# Shaping a minibinder for Apoptogenic protein 1

The starting design is an 83-residue minibinder that lays its long second helix across the helices of its target, mitochondrial Apoptogenic protein 1 from Ditrysia.

Target sequence: MFTCKIVWPRWPFKCSVRNTSTTPDNKSIQPPNPKKISSDMVGPPDPVSNLRQIIFKQPANESDLEKKYRKMRTEVQEWNQNFWTQHNSRFFKERENYLKNNLPEGKSNLTADEMSVFYKAFLDKNWKGHINYNIEWYKKNITLLGLAITIKLRRIFKIKD

Starting design: MSLDEFFDKGEEVLIKIIKESKNEELKLRALELLYDLVQARIQAQQGALQYLEYQLFGEKPPFLPFDEEFFEEFFEVINEFYQ

Predicted complex (target, then binder):
């Protein structure tokens, strides 16, 4: 039914300045009111993180557990945005410095061998941070899934919070 | 083709281009794509959990199409290499 490619949020691999424009009128768009939307909504990609913000709907008769769930979804999204904003900003700045320090006068690009030195150094420096990010991402999302399952079960059995 | 097979074969082809091409511009494009592909694999594994949450509530995920610009560049680089 839904494939993996429909489920995926924006891929953060676009940190190399190849960001494309998304929609022509996203500059003036105010985010929708969470209380007035019927389903979760997604905004334009952030120019640094390349992640799209999700606006999580706030249901009219939200239980305390459902509020905790929505609040945690928001916190995880902010955490993810902050990680990729910092990571991509650092990548771009270090790439620019490497080019500035190593690009000969009159050339627009280094060789692939020369650029590979930068990519390897950046990955080696950041690989432990990526492992820690993955561990934290899975922990946070398993907790969210657990909350979602608990909410679903309470609705089925009509158990009060 | 499974998503893991796509990533494995894509990485293999890009590494081949980086090592074997005589076109330095093409090698640089392949290197940038390889970095992007590695990062994309990490994110693809994580999106499945978010999908399950929407499925539990019978809701449509608000996710937009993934970046077609990556696939256009990826196949363009491969086509140029195998010309």
């Amino acid at each position: 039914m839904f494939t993996c490619k429909i489920v995926w949020p924006r891929w953060p691999f676009k940190c190399s300045v190849r960001n494309t424009s998304t929609t022509p009128d996203n500059k003036s768009i105010q985010p929708p009111n969470p209380k007035k939307i019927s389903s979760d909504m997604v905004g334009p990609p952030d120019p640094v993180s390349n992640l799209r913000q999700i606006i999580f709907k706030q249901p009219a008769n939200e239980s305390d557990l459902e509020k905790k769930y929505r609040k945690m979804r928001t916190e995880v999204q902010e955490w993810n945005q902050n990680f990729w904003t910092q990571h991509n900003s650092r990548f771009f700045k270090e790439r620019e410095n490497y080019l500035k320090n190593n690009l000969p006068e009159g050339k627009s690009n280094l060789t692939a061998d020369e650029m590979s030195v930068f990519y390897k150094a950046f990955l080696d420096k950041n690989w432990k941070g990526h492992i820690n990010y993955n561990i934290e991402w899975y922990k946070k999302n398993i907790t969210l899934l657990g909350l979602a399952i608990t909410i679903k079960l309470r609705r089925i059995f009509k158990i009060k919070d | 083709m499974s998503l893991d097979e796509f990533f494995d074969k894509g990485e293999e082809v890009l590494i081949k281009i980086i090592k074997e091409s005589k076109n330095e511009e093409l090698k640089l494009r392949a290197l940038e794509l390889l970095y992007d592909l590695v990062q994309a694999r990490i994110q693809a594994q994580q999106g499945a959990l978010q999908y399950l949450e929407y499925q539990l509530f019978g809701e449509k995920p608000p996710f937009l199409p993934f970046d077609e610009e990556f696939f256009e560049e990826f196949f363009e680089v491969i086509n140029e290499f195998y010309q």

Binder Leu28, Leu31 and Tyr35 cover a patch around target Met115 and Tyr119. Further along, binder Leu49 meets target Tyr138, and binder Leu56 and Phe57 settle around target Ala148. In the following loop, binder Pro62 rests on target Asp40, Met41 and Val42. Every structure and binding outcome here is computed, not measured.

## Q46I+A48V+P62Y

Should Q46I+A48V+P62Y be avoided?

Prediction: Yes, binding drops, so the starting design stays.

Binder Ile46 still touches target Trp137 but cannot make glutamine's hydrogen bonds to target Tyr133 and Asn134. Binder Tyr62 leaves the patch that proline covered, Val48 finds no steady partner, and the binder shifts. Either loss could contribute.

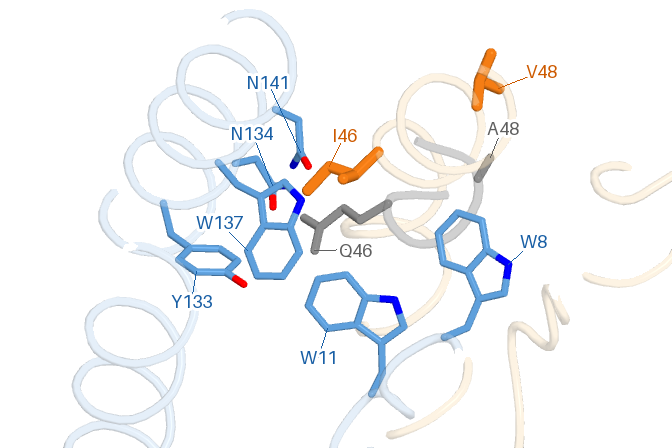
Q46I and A48V near target Tyr133, Asn134 and Trp137, with old side chains gray, new ones orange and target residues blue. In every panel, a dashed line is a polar contact in that particular model; the description keeps to bonds found in a majority of the models.

## I42S+L49F+K60E

Say we engineer I42S+L49F+K60E into the binder. Gain, loss, or no real change in binding?

Prediction: Gain. This becomes the best design so far.

Binder Phe49 keeps leucine's contacts with target Tyr138 and Asn141 and adds Trp137 and Ile142. The broader ring plausibly suits this largely hydrophobic patch, though its share cannot be separated out. Binder Ser42 only grazes the target, and Glu60 makes no lasting contact.

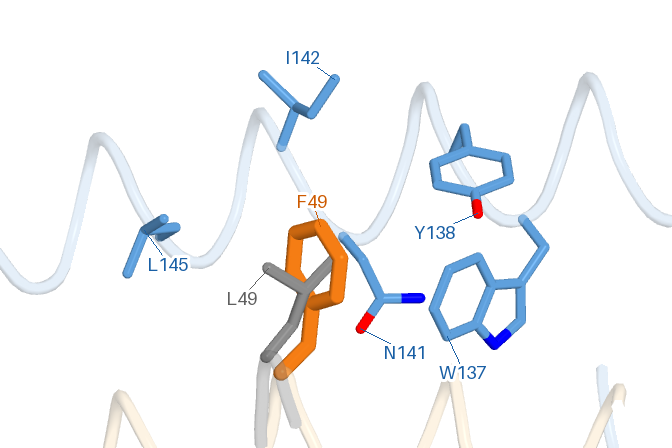
L49F beside target Trp137, Tyr138, Asn141 and Ile142.

## L28H+F49E+E60V

How does L28H+F49E+E60V affect recognition of the target?

Prediction: Recognition suffers badly, and the mutations are dropped.

Binder Glu49 trades the ring's packing for hydrogen bonds to target Trp137 and Asn141. Binder His28 adds a hydrogen bond to the backbone of target Leu110, and binder Val60 reaches target Asp40 and Ile54 as the pose shifts. These additions may not repay the cost of putting a charge on a hydrophobic surface.

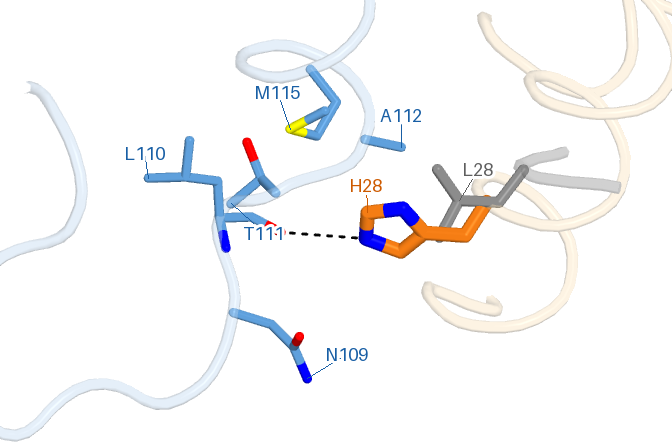
L28H beside target Leu110, Ala112 and Met115.

## E24Y+Y35Q+L56D

Should we avoid E24Y+Y35Q+L56D?

Prediction: Yes, binding drops sharply, so none is kept.

This design cannot be placed reliably, leaving only the old contacts as clues. There, binder Glu24 hydrogen-bonds to the backbone of target Ala112, binder Tyr35 lies against target Phe91, Tyr119 and Leu123, and binder Leu56 against target Ala148 and Ile149. Glutamine and aspartate probably match those last two patches poorly.

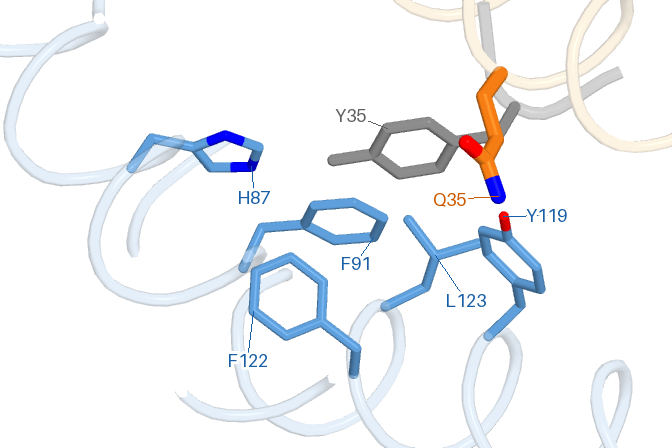
Y35Q, laid onto the earlier pose, near target Phe91, Tyr119 and Leu123.

## L31F+V38P+Y51L

Suppose we introduce L31F+V38P+Y51L. Gain, loss, or no real change?

Prediction: Gain. All three join the best design so far.

Binder Pro38 meets target His130, whereas valine had no steady partner. Binder Phe31 stays on target Ser116 and Tyr119 but leaves Met115, and binder position 51 remains unengaged. The pose shifts, bringing binder Tyr35 to target His87 and Asn88. Proline can bend a helix, which might help the fit, but the gain belongs to the set.

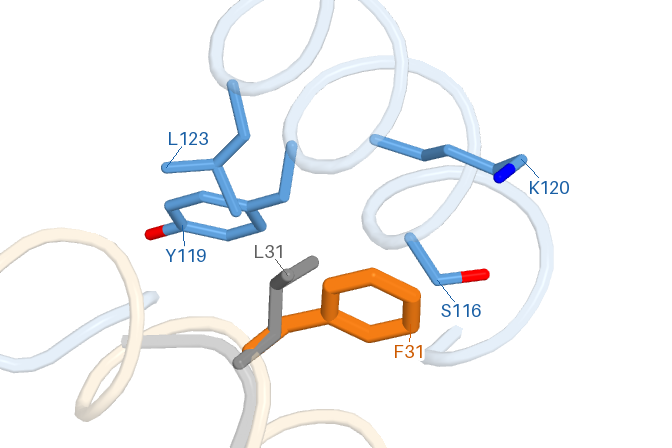
L31F near target Ser116 and Tyr119, with the old binder laid onto the new pose.

## D36Q+S42P+F49I

What does D36Q+S42P+F49I do to recognition?

Prediction: It looks essentially the same, and the set is not adopted.

Binder Pro42 still lies against target Tyr133 and Trp137, without serine's hydrogen bonds. Binder Ile49 remains hydrophobic but only brushes its patch, and Gln36 gives up a faint contact with target Lys14. The contacts do not explain why these losses cost so little.

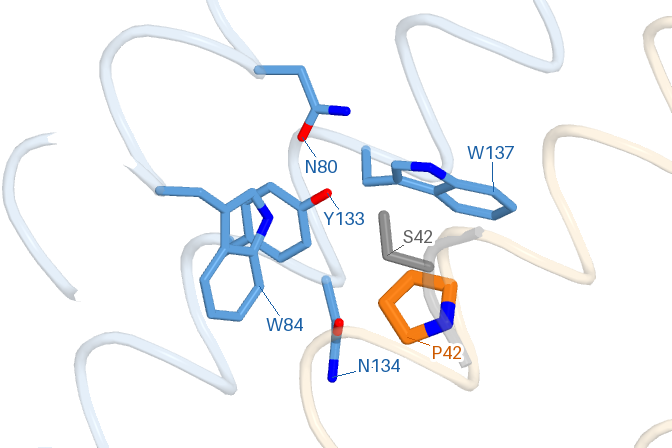
S42P beside target Tyr133 and Trp137.

## E69Q

Should E69Q be avoided?

Prediction: Not necessarily; it's neutral, though not carried forward.

This residue on the binder's third helix exchanges a glancing contact with target Arg18 for one with Asn50. Its charge seems to matter little at the edge of the interface.

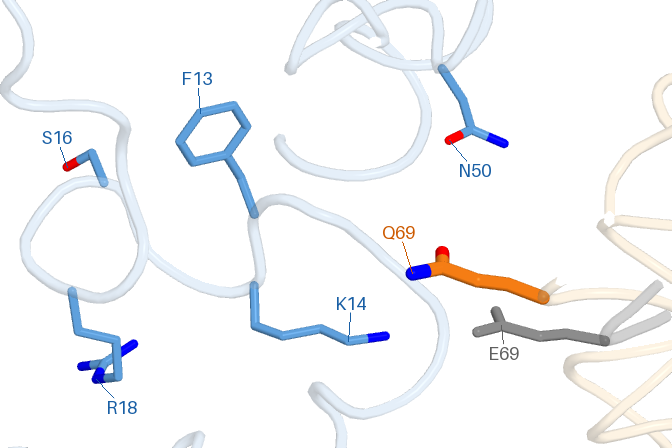
E69Q near target Arg18 and Asn50.

## E32G+P38I+Q45M

Say we build in E32G+P38I+Q45M. Does binding rise, fall or hold?

Prediction: No real change. The best design so far stands.

Binder Ile38 adds target Trp84 to its His130 contact. Binder Met45 lies against target Trp137 and Tyr138 but loses glutamine's hydrogen bond to the latter, while binder Gly32 nearly lets go of target Tyr119. Gains and losses may cancel.

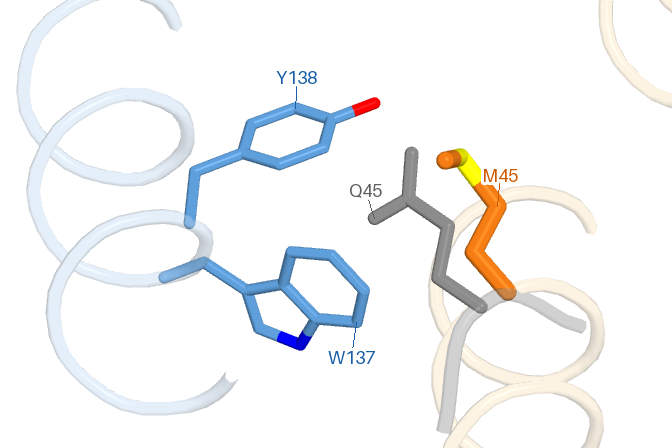
Q45M beside target Trp137 and Tyr138.

## Y35F+S42Q+Q50P

How well does the binder recognise the target with Y35F+S42Q+Q50P?

Prediction: Far less well, so the set is discarded.

Lacking a hydroxyl, binder Phe35 loses the hydrogen bond to target Asn88 and slides from Tyr119 toward Phe92. Binder Gln42 loses the hydrogen bonds to target Tyr133 and Trp137. Binder Pro50 hardly meets the target but may distort the long helix. Any of these could drive the accompanying shift in pose.

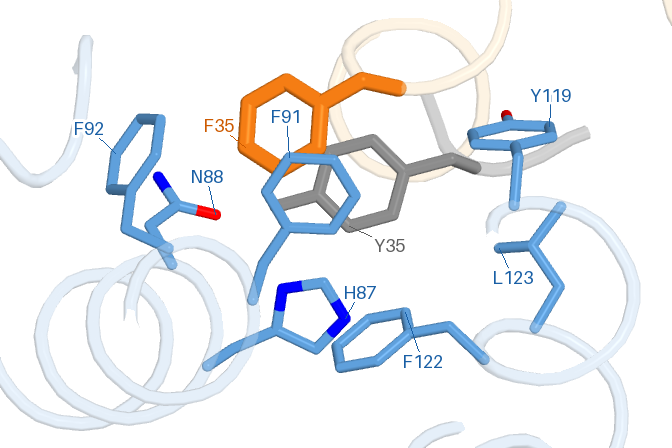
Y35F among target Asn88, Phe91, Phe92 and Tyr119.

## Q39W+F49Y+P62E

Is Q39W+F49Y+P62E a combination to avoid?

Prediction: Yes, binding falls steeply, and we leave it behind.

No dependable pose emerges, so the new contacts are unknown. Tryptophan may be too bulky where binder Gln39 met target Ser49 and Trp84, binder Tyr49 brings a hydroxyl to a mostly hydrophobic patch, and Glu62 could repel target Asp40.

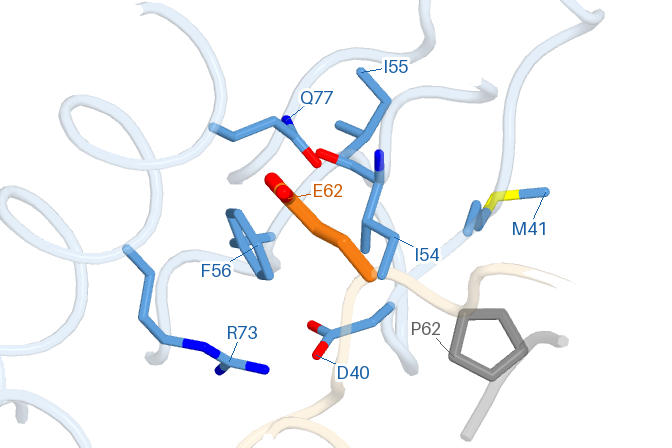
P62E, laid onto the earlier pose, near target Asp40 and Met41.

## Q39A+S42A+P62D

Suppose we make Q39A+S42A+P62D. Gain, loss, or no real change?

Prediction: A large loss. None is retained.

Both alanines touch target Trp84, but binder Ala39 loses a hydrogen bond to the backbone of target Ser49, and binder Ala42 one to target Tyr133. Binder Asp62 comes away from target Asp40, Met41 and Val42, perhaps because like charges repel.

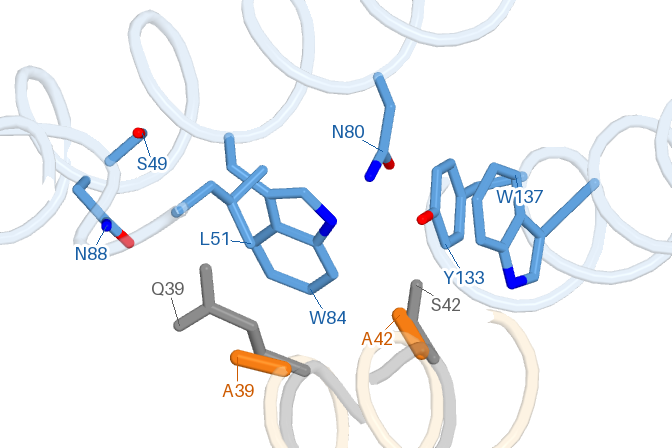
S42A and Q39A near target Ser49, Trp84 and Tyr133.

## P38T+P62Q+F63L

What happens to recognition with P38T+P62Q+F63L?

Prediction: Recognition suffers, and the best design so far stays.

Of proline's target partners, binder Gln62 keeps only Asp40. Binder Leu63 moves from target Val42 and Ile54 to Ile6 and Trp8. Since binder Thr38 keeps target His130 and adds Trp84, the disturbed loop seems the likelier cause.

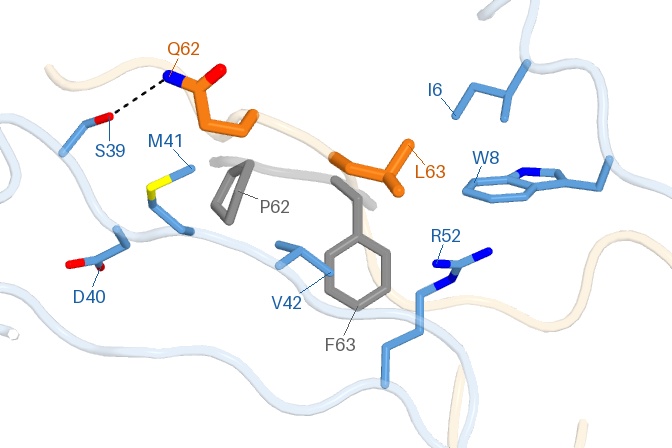
P62Q and F63L near target Ile6, Trp8, Asp40 and Val42.

## F49Q

Should F49Q be avoided?

Prediction: Yes, binding drops, so phenylalanine stays.

Binder Gln49 hydrogen-bonds to the backbone of target Asn141 but abandons Tyr138, Ile142 and Leu145, and the pose shifts. This lone mutation suggests that a hydrogen bond is a poor substitute for a nonpolar side chain here.

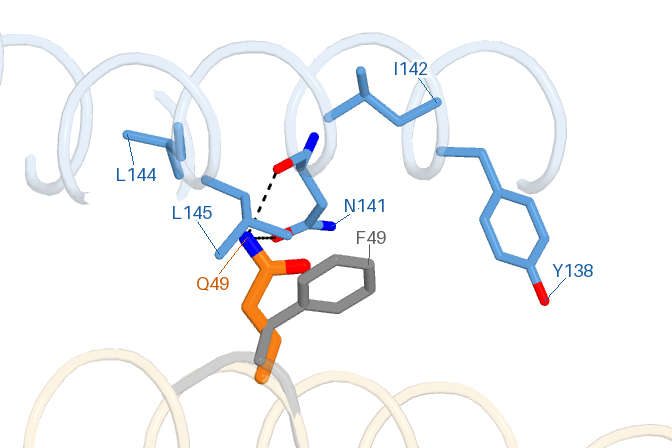
F49Q beside target Tyr138, Asn141, Ile142 and Leu145.

## A48L

Say we engineer in A48L. Gain, loss, or no real change?

Prediction: Gain. It enters the best design so far.

Neither alanine nor leucine at binder position 48 steadily touches the target, so direct contacts do not explain this. The pose shifts, and the larger side chain may alter packing within the binder or steady its helix.

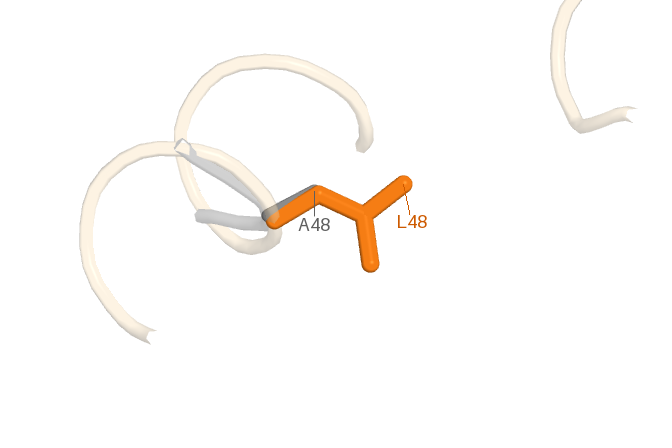
A48L, with no target residue close enough to draw.

## Y35F+F49Q+F63P

How does recognition respond to Y35F+F49Q+F63P?

Prediction: It suffers greatly, and the mutations are set aside.

Binder Gln49 again holds only target Asn141. Binder Phe35 exchanges target Tyr119 for Leu123, while binder Pro63 loses target Arg52 and merely skims Val42. The pose shifts, and disruptions at separate sites probably add up.

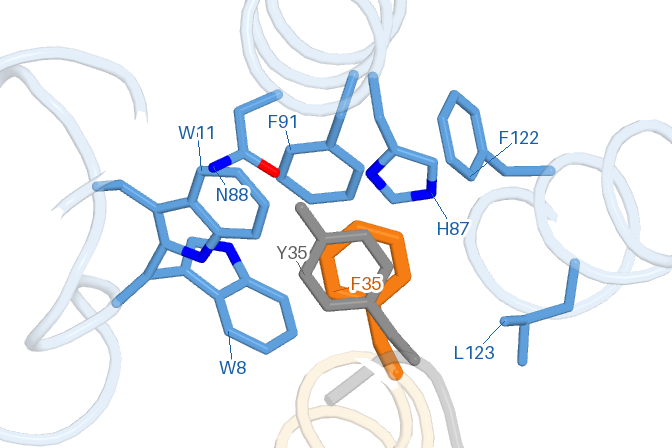
Y35F among target His87, Phe91, Phe122 and Leu123.

## L56Y

Should we avoid L56Y?

Prediction: Yes, binding drops sharply, so leucine stays.

Binder Tyr56 keeps leucine's contacts with target Ala148, Ile149 and Lys152, yet the binder moves. Its Phe57 parts from target Lys152, its Glu59 loses a salt bridge to target Lys57, and its Pro62 leaves target Val42. The larger ring may fit only by displacing its neighbours.

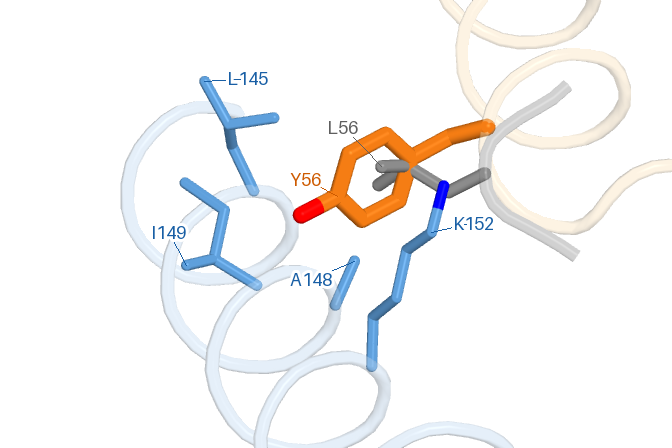
L56Y beside target Ala148, Ile149 and Lys152.

## What this target wants

The best design overall combines I42S+L49F+K60E, L31F+V38P+Y51L and A48L, and is predicted to bind far better than the start.

Final design: MSLDEFFDKGEEVLIKIIKESKNEELKLRAFELLYDLPQARSQAQQGLFQLLEYQLFGEEPPFLPFDEEFFEEFFEVINEFYQ

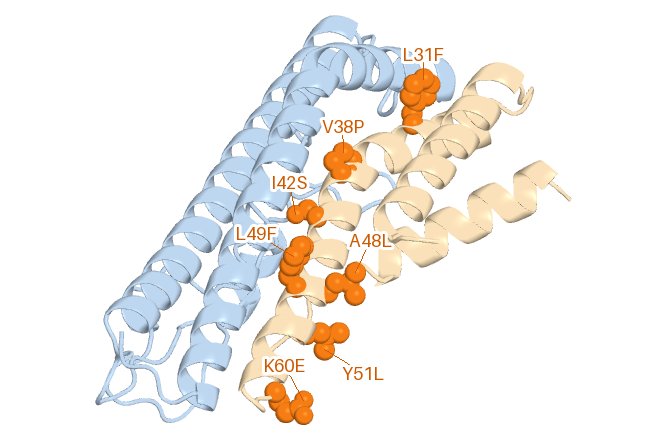
The final complex, with the target pale blue, the binder pale orange and mutated side chains as orange spheres.

The predictions favor a long helix with hydrophobic anchors along it. Single mutations give the clearest support to binder Phe49, against target Tyr138, Ile142 and Leu145, and to binder Leu56, against target Ala148 and Ile149. They argue against glutamine at 49 and tyrosine at 56, and for leucine at 48, away from direct contact. Isoleucine at 49 is tolerated in one combination.

The predictions also favor keeping binder Tyr35 among target His87, Phe91, Tyr119 and Phe122, and binder Pro62 and Phe63 by target Val42. Every design replacing them fares worse, although always with other mutations present. Binder Pro38 and Ser42 meet the target around His130 and Tyr133 but accept some substitutions.

Acidic residues at binder positions 49, 56 and 62 appear only in combinations predicted to bind far worse and are best avoided. On this target, new hydrogen bonds seem unlikely to make up for lost hydrophobic anchors.